The target is a bacterial DUF1844 domain-containing protein: MEITRSTQLFLSLINSFQMQTMMQLGKLKNPFTDESERDLNAAQVSIDILDMLKEKTANNLNDDEGRFLNQVISDLKLNYVEEKNKDSKAESNGSPEKPEEDTNPEEQTNDDKPEGE

The starting design is a 67-residue minibinder: NSESDELRYLLSQAIEFKKNYEKKYEKVEKEPDDPENPKKKKAALRFLEIRIFHFQIVIDILKEELQ

Predicted starting complex, target first:
């Protein structure tokens, strides 16, 4: 299949999902709205939709088109793993970045009164 | 089966994405133009129209797969 309007539409669709997923990963800011859109669950859904599209087109793409789609999906999955790791590290390393609230020294010696000795 | 359940989940999510973009379209449409950037509103509306159109394509594909 040559470069057709349906191919142009398909590539535009893939690019649109790439942009959406990058915004959902927090790696691209939407310049037309003022709201943060970071949502890793939504990003995973967007990637799963791209995987579905890849499966439905598997026998209709030439090698260059297939390689492009695979690269978009792989890049998004890499970025997704990076963002998931950031959230996991924040939870396991110091989920409480209220360490001063849980700082045992201050809580254990939490006297506002200076205690002379 | 589990494949049909996944496709139904993706369909429900694609419908929600489209609805969210439609809500943003309505919000932007009601806002006044920015006198310092008079083309900003038109560009935002076109961006949202394209997203809505792309999600409708995905919705149509998923519905066909579930028939």
């Amino acid at each position: 299949m040559e470069i057709t309007r349906s191919t142009q539409l398909f590539l535009s669709l893939i690019n649109s999902f790439q942009m959406q997923t990058m915004m959902q990963l927090g790696k691209l800011k939407n310049p037309f709205t003022d709201e943060s859109e970071r949502d890793l669950n939504a990003a995973q859904v967007s990637i799963d939709i791209l995987d579905m599209l890849k499966e439905k087109t598997a026998n209709n793409l030439n090698d260059d088109e297939g390689r492009f789609l695979n690269q978009v999906i792989s890049d998004l999955k890499l970025n997704y793993v990076e963002e998931k790791n950031k959230d996991s590290k924040a939870e396991s390393n110091g989920s409480p970045e209220k360490p001063e609230e849980d700082t045992n020294p201050e809580e254990q010696t939490n006297d506002d009164k200076p205690e002379g000795e | 089966n589990s494949e049909s359940d996944e496709l139904r989940y993706l369909l429900s999510q694609a419908i929600e994405f489209k609805k969210n973009y439609e809500k943003k379209y309505e919000k932007v449409e009601k806002e006044p133009d920015d006198p310092e950037n008079p083309k900003k509103k038109k560009a935002a509306l076109r961006f949202l129209e394209i997203r809505i159109f792309h999600f409708q394509i995905v919705i149509d594909i998923l519905k066909e797969e579930l028939q």

The site is mostly helical. The binder's first helix lies against target A42, V45, D48 and I49. Its second helix runs from a target loop at N30 and F32, past S12, L13, S16, F17 and Q20, to M52 and K56. All structures and binding outcomes here come from computation, not experiment. Each variant is made from the best design so far, called the parent, and compared with it.

## Variant 1: L62A

Binder L62, on the second helix, rests against target M52. What happens when it shrinks to alanine?

The variant is expected to be a weaker binder, so the parent stays. A62 has no stable contact with the target, probably because a methyl group cannot reach the methionine that leucine covers.

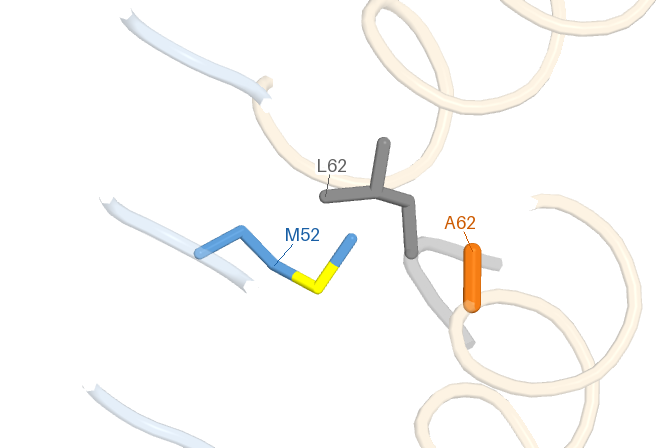
L62A beside target M52, with the old side chain gray, the new one orange and target residues blue. Throughout, dashed lines are the polar contacts of just the one model drawn; only those that persist from model to model count as bonds in the text.

## Variant 2: Y21K

On the first helix, binder Y21 hydrogen-bonds to target Q20. How does lysine fare in its place?

Y21K is computed to be favorable, and this variant becomes the parent. K21 only grazes target Q20 and E37. Meanwhile, binder F47 gains contact with target M19 and M23, and binder R51 leaves target S16 for a salt bridge with E37. The benefit may come from these rearrangements more than from the lysine's own contacts.

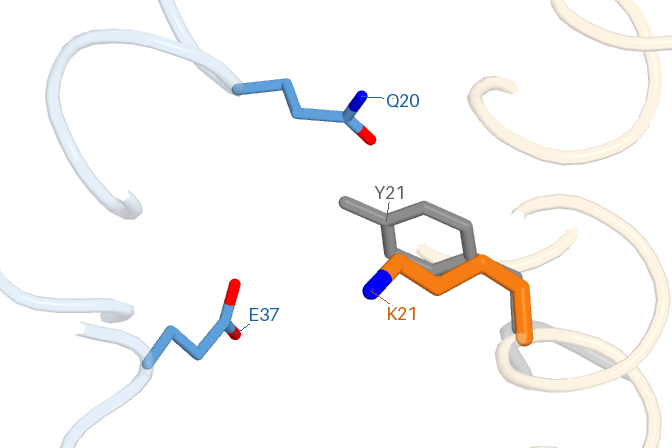
Y21K with target Q20 and E37.

## Variant 3: K24G+A43M

Binder K24 forms a salt bridge with target E35, and binder A43 touches target F32. What do glycine at 24 and methionine at 43 do together?

Predicted binding is about the same, and neither mutation is kept. G24 gives up the salt bridge, while M43 meets F32 as alanine does. Either both changes matter little or their effects cancel.

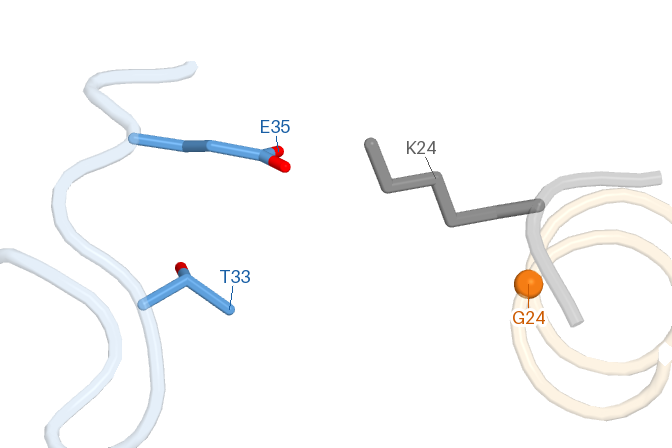
K24G with target T33 and E35.

## Variant 4: L48A+R51F

Binder L48 has no lasting target contact, while R51 pairs with target E37. What follows when they become alanine and phenylalanine?

The result is expected to be a stronger binder, and both mutations join Y21K in the parent. A48 stays off the target, but F51 lies across target S16, M19, Q20 and M23, and binder F47 picks up target P31. An aromatic ring plausibly suits this methionine-rich surface better than a charged group, though L48A may also contribute.

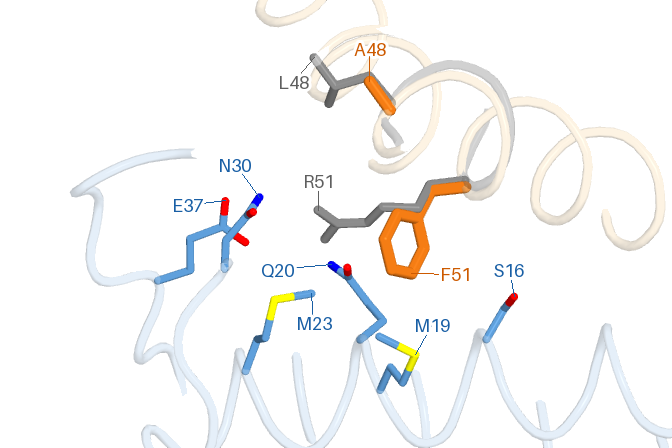
L48A+R51F with target S16, M19, Q20, M23, N30 and E37.

## Variant 5: F51L+E65Q

Binder F51 covers target S16, M19, Q20 and M23, and binder E65 forms a salt bridge with target K56. How do leucine at 51 and glutamine at 65 compare?

The pair is computed to be strongly unfavorable and is dropped. L51 reaches only S16, and neutral Q65 touches K56 without a salt bridge. Both losses could matter, and this variant alone cannot separate them.

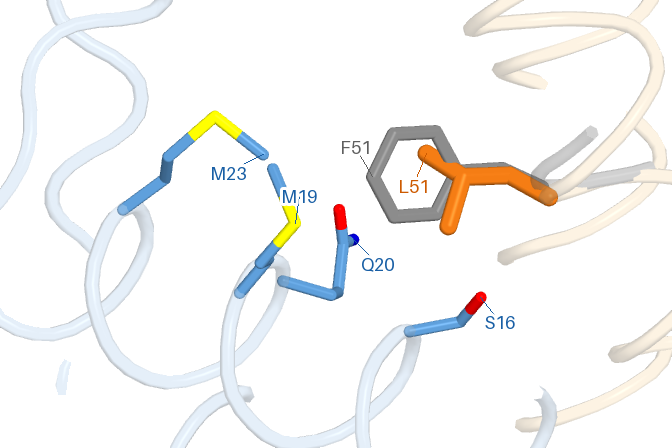
F51L with target S16, M19, Q20 and M23.

## Variant 6: F17L

Binder F17, on the first helix, sits against target A42 and V45. What does changing it to leucine do?

A weaker binder is expected, so phenylalanine stays. L17 touches the same residues, so its own contacts do not explain the result. Elsewhere, binder L10 loses target I49 and binder K24 loses a salt bridge to E37, while binder L7 and K27 gain target K56 and E35, respectively. Perhaps the smaller side chain lets the helix settle differently.

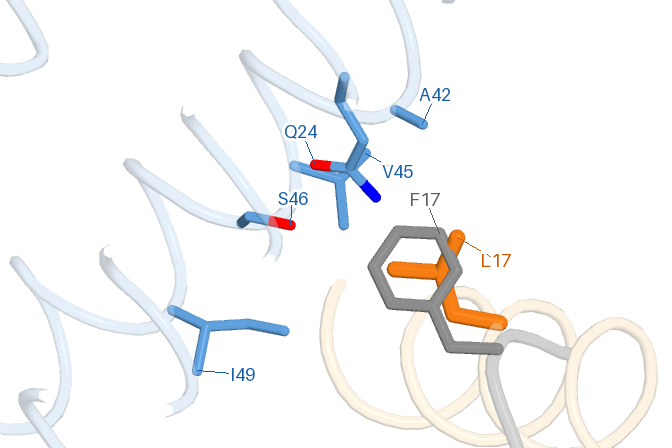
Binder F17L with target Q24, A42, V45, S46 and I49.

## Variant 7: F51L

What if binder F51, which lies on target S16, M19, Q20 and M23, becomes leucine with no other mutation?

On its own, F51L is computed to be unfavorable, and the parent stands. L51 again keeps only S16, and binder F47 loses target P31. Hydrophobicity alone seems insufficient without the ring's breadth. The setback is smaller than with F51L+E65Q, suggesting that E65Q adds a cost there.

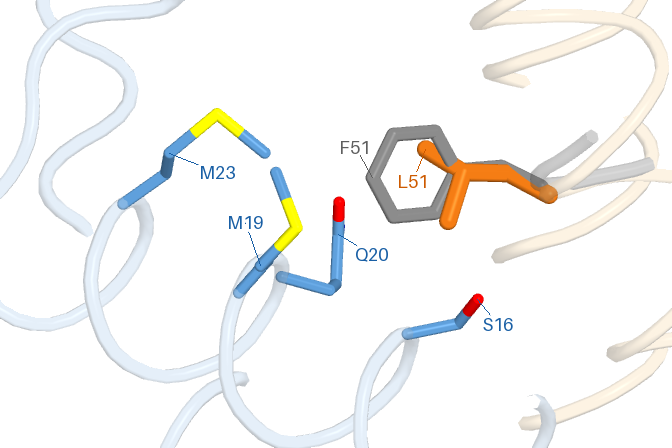
F51L beside target S16, M19, Q20 and M23.

## Variant 8: K40R+E65D

Binder K40 brushes target F32, and binder E65 pairs with target K56. What comes of arginine at 40 and aspartate at 65, which preserve both charges?

This variant is expected to be a weaker binder and is set aside. R40 leans on F32 and hydrogen-bonds to its backbone, and D65 keeps the salt bridge. However, binder E3 and K21 lose salt bridges to target K56 and E37, and binder I61 loses target L53. The shorter aspartate may shift the binder, but neither mutation is tested alone.

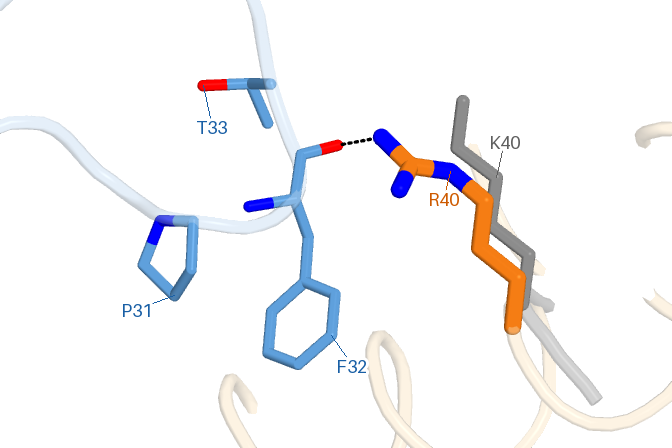
K40R with target P31, F32 and T33.

## Variant 9: H54N

Binder H54, on the second helix, nestles against target S12, L13 and S16 and hydrogen-bonds to both serines. How does asparagine, also polar, perform here?

H54N is computed to be highly unfavorable, and histidine is retained. The variant cannot be placed reliably on the target, so its contacts are unknown. Asparagine may lack the reach and shape to engage both serines while covering L13.

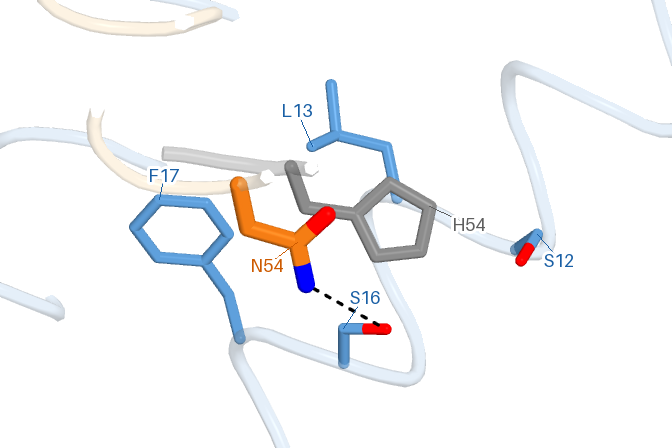
H54N with target S12, L13, S16 and F17.

## Variant 10: K24R+F47Y

Binder K24 pairs with target E35 and E37, while binder F47 touches target M19, M23, N30, P31 and F32. What changes with arginine at 24 and tyrosine at 47?

The combination is computed to be roughly neutral, leaving the parent in place. R24 keeps the bridge to E37, Y47 keeps M23 and F32, and binder F51 loses target M19. The contacts do not explain why these reductions have so little net effect.

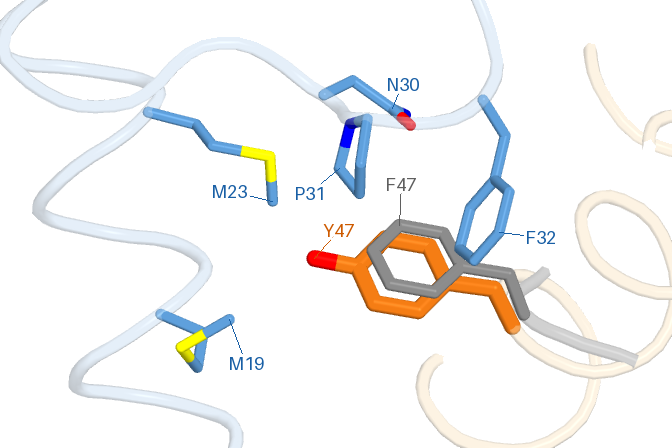
F47Y with target M19, M23, N30, P31 and F32.

## Variant 11: A44S+I57K

Binder A44 meets target F32, and binder I57 only skims target L13. What is the effect of serine at 44 and lysine at 57?

A much weaker binder is expected, and both mutations are discarded. No dependable bound arrangement emerges. A charge near L13 or a hydroxyl against F32 could be costly to bury, but the blame cannot be assigned to either.

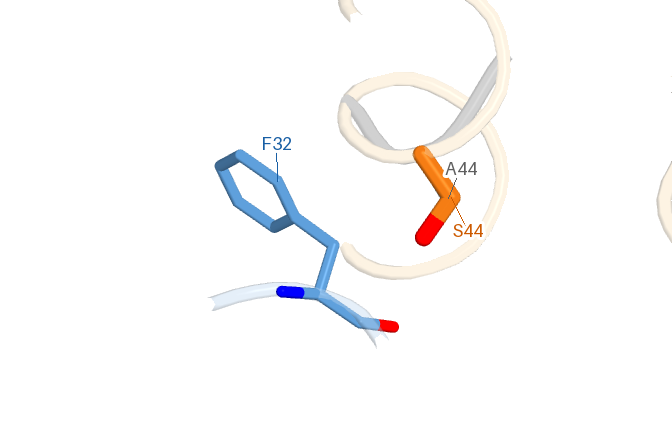
A44S beside target F32, with the variant overlaid on the parent's pose.

## Variant 12: E65A

Binder E65, near the end of the second helix, lies along target K56 and pairs with its charge. What happens with alanine there?

The mutation is computed to be unfavorable, so glutamate remains. A65 hardly reaches K56, and binder E3 also loses its salt bridge to that lysine. This suggests that charge pairing helps hold this end of the interface.

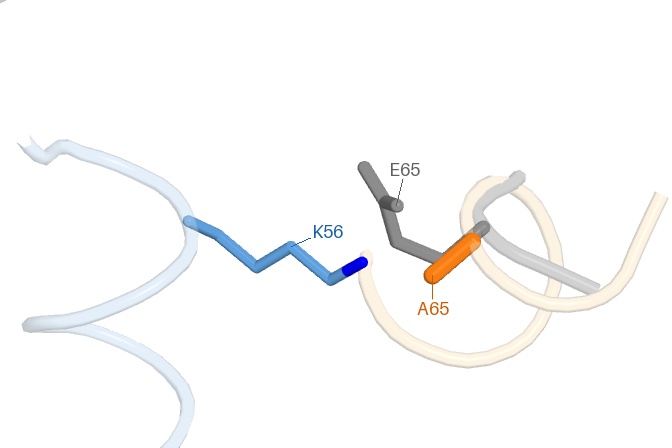
E65A with target K56.

## Variant 13: L62V+E65K

Binder L62 contacts target M52, and binder E65 bridges to target K56. How does the design respond to valine at 62 and lysine at 65?

It is expected to be a far weaker binder, and the parent is kept. Its position on the target is too uncertain to read contacts. Valine may fall short of M52 and lysine may repel K56, which would fit the alanine results at both positions, though their shares are unknown.

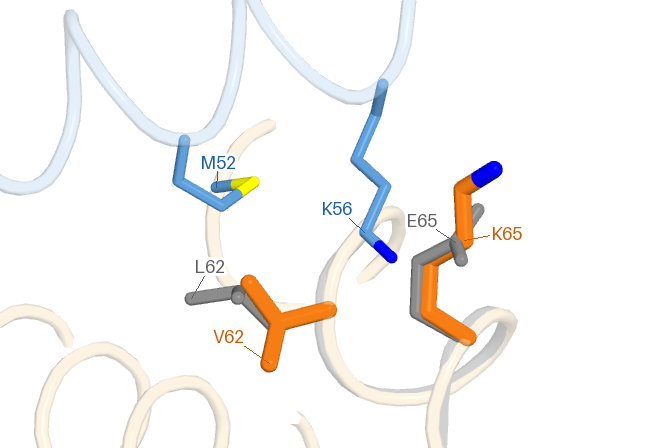
L62V+E65K with target M52 and K56, with the variant overlaid on the parent's pose.

## Variant 14: Q13L

Binder Q13, on the first helix, rests on target V45. What does leucine bring to this position?

Q13L is computed to be very unfavorable and is not carried forward. No trustworthy model of the complex results. Leucine beside valine looks chemically reasonable, so the known contact does not explain the loss.

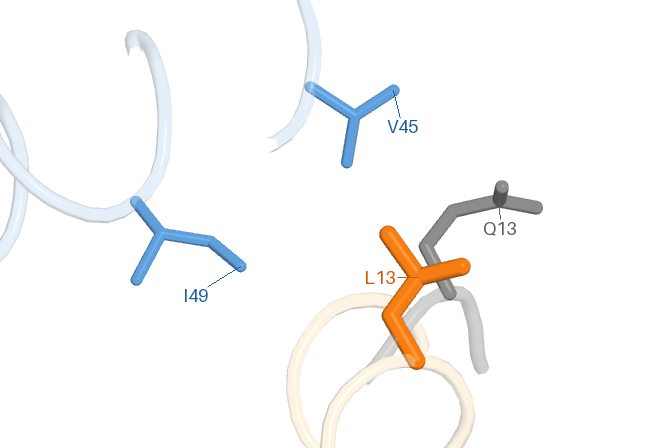
Q13L with target V45 and I49.

## Variant 15: H54R

Binder H54 hydrogen-bonds to target S12 and S16 and touches L13. What if it becomes the longer, charged arginine?

This variant is expected to be a much weaker binder, so H54 stays. The model finds no convincing placement for it. Since asparagine and arginine both fare badly, the site probably depends on histidine's particular size and hydrogen-bond geometry.

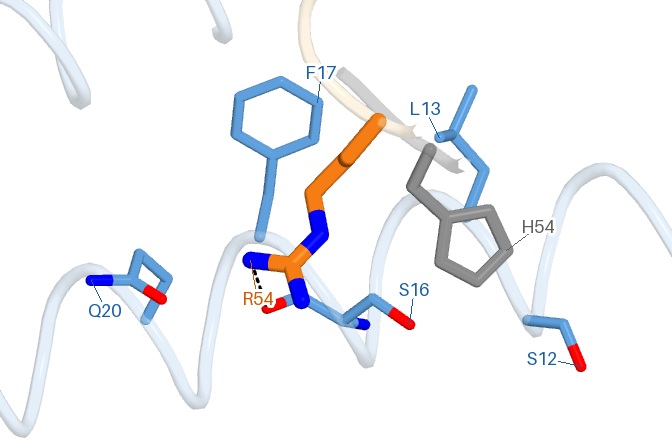
H54R with target S12, L13, S16, F17 and Q20.

## Variant 16: F17W

Binder F17 touches target A42 and V45. How does the larger ring system of tryptophan fare?

F17W is computed to be favorable and enters the parent. W17 keeps A42 and V45 and extends to target Q20, S46 and I49, while binder I61 gains target M52. Binder K21 and K24 lose their salt bridges to target E37, and binder F51 loses M23. The indole seems to fill space that phenylalanine and leucine leave open, outweighing those losses.

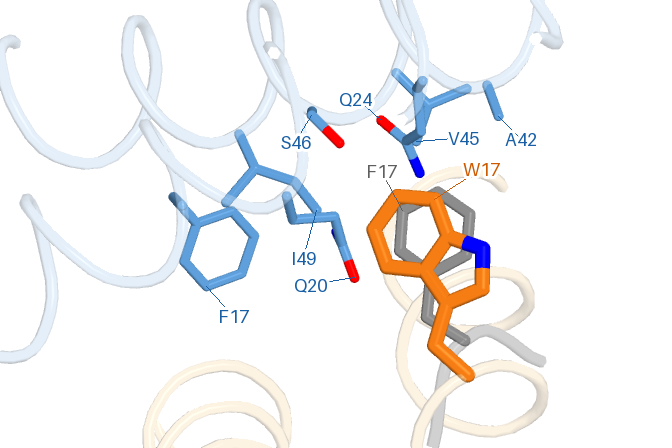
Binder F17W with target F17, Q20, Q24, A42, V45, S46 and I49.

## Variant 17: A44L

Binder A44 sits against F32 in the target loop. What results from enlarging it to leucine?

Binding is expected to be essentially unchanged, and alanine stays. L44 touches target P31 as well as F32. Binder K21, K24 and V28 also gather around F32, while binder A43 loses it. Extra contact may bring little here because the loop is flexible.

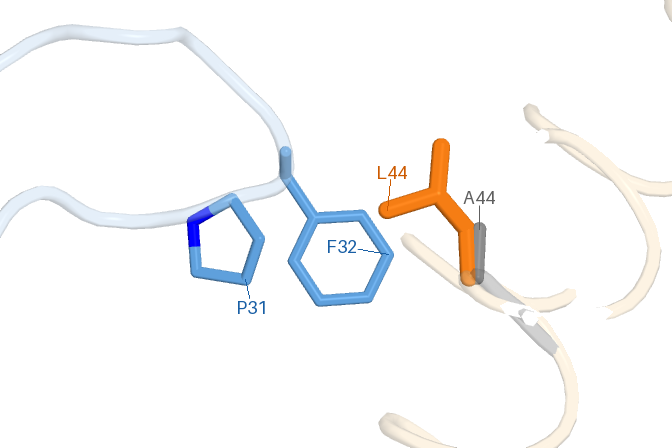
A44L with target P31 and F32.

## The resulting design

The best design is variant 16, carrying W17 and three earlier mutations (F17W+Y21K+L48A+R51F). It is expected to be a much stronger binder than the start, and its interface is modelled with confidence.

Its sequence is: NSESDELRYLLSQAIEWKKNKEKKYEKVEKEPDDPENPKKKKAALRFAEIFIFHFQIVIDILKEELQ

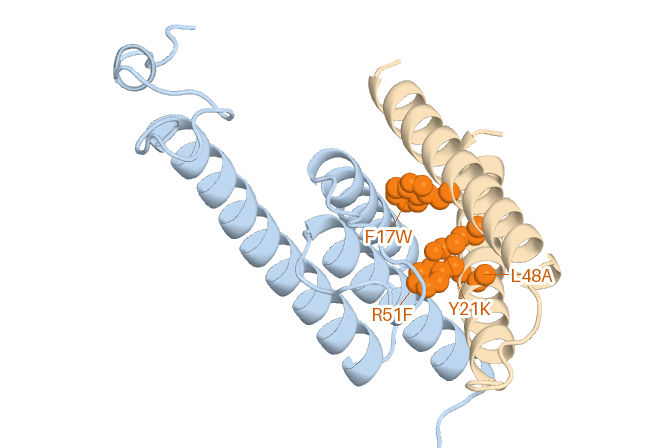
The final complex, with the target pale blue, the binder pale orange and side chains that differ from the start as orange spheres.

The predictions favor broad aromatic side chains at binder positions 17 and 51. Tryptophan at 17 spans target Q20, A42, V45, S46 and I49, and phenylalanine at 51 covers target S16, M19 and Q20. They also favor histidine at 54 for target S12 and S16, leucine at 62 for target M52, and glutamate at 65 for target K56. Glutamine is preferred to leucine at 13, for unclear reasons.

Binder Y9, L10, F47, F55, V58 and I61 supply much of the remaining modelled hydrophobic contact. Alanines at 43 and 44 appear sufficient against target F32, since variants with larger residues there show no predicted gain.

The predictions argue against leucine at binder 17 or 51, asparagine or arginine at 54, a shorter side chain at 62, and removing or reversing the charge at 65. They also disfavor the pairs K40R+E65D and A44S+I57K. Overall, they favor a hydrophobic face rich in aromatic rings, with a histidine meeting the target's serines and a glutamate meeting its lysine.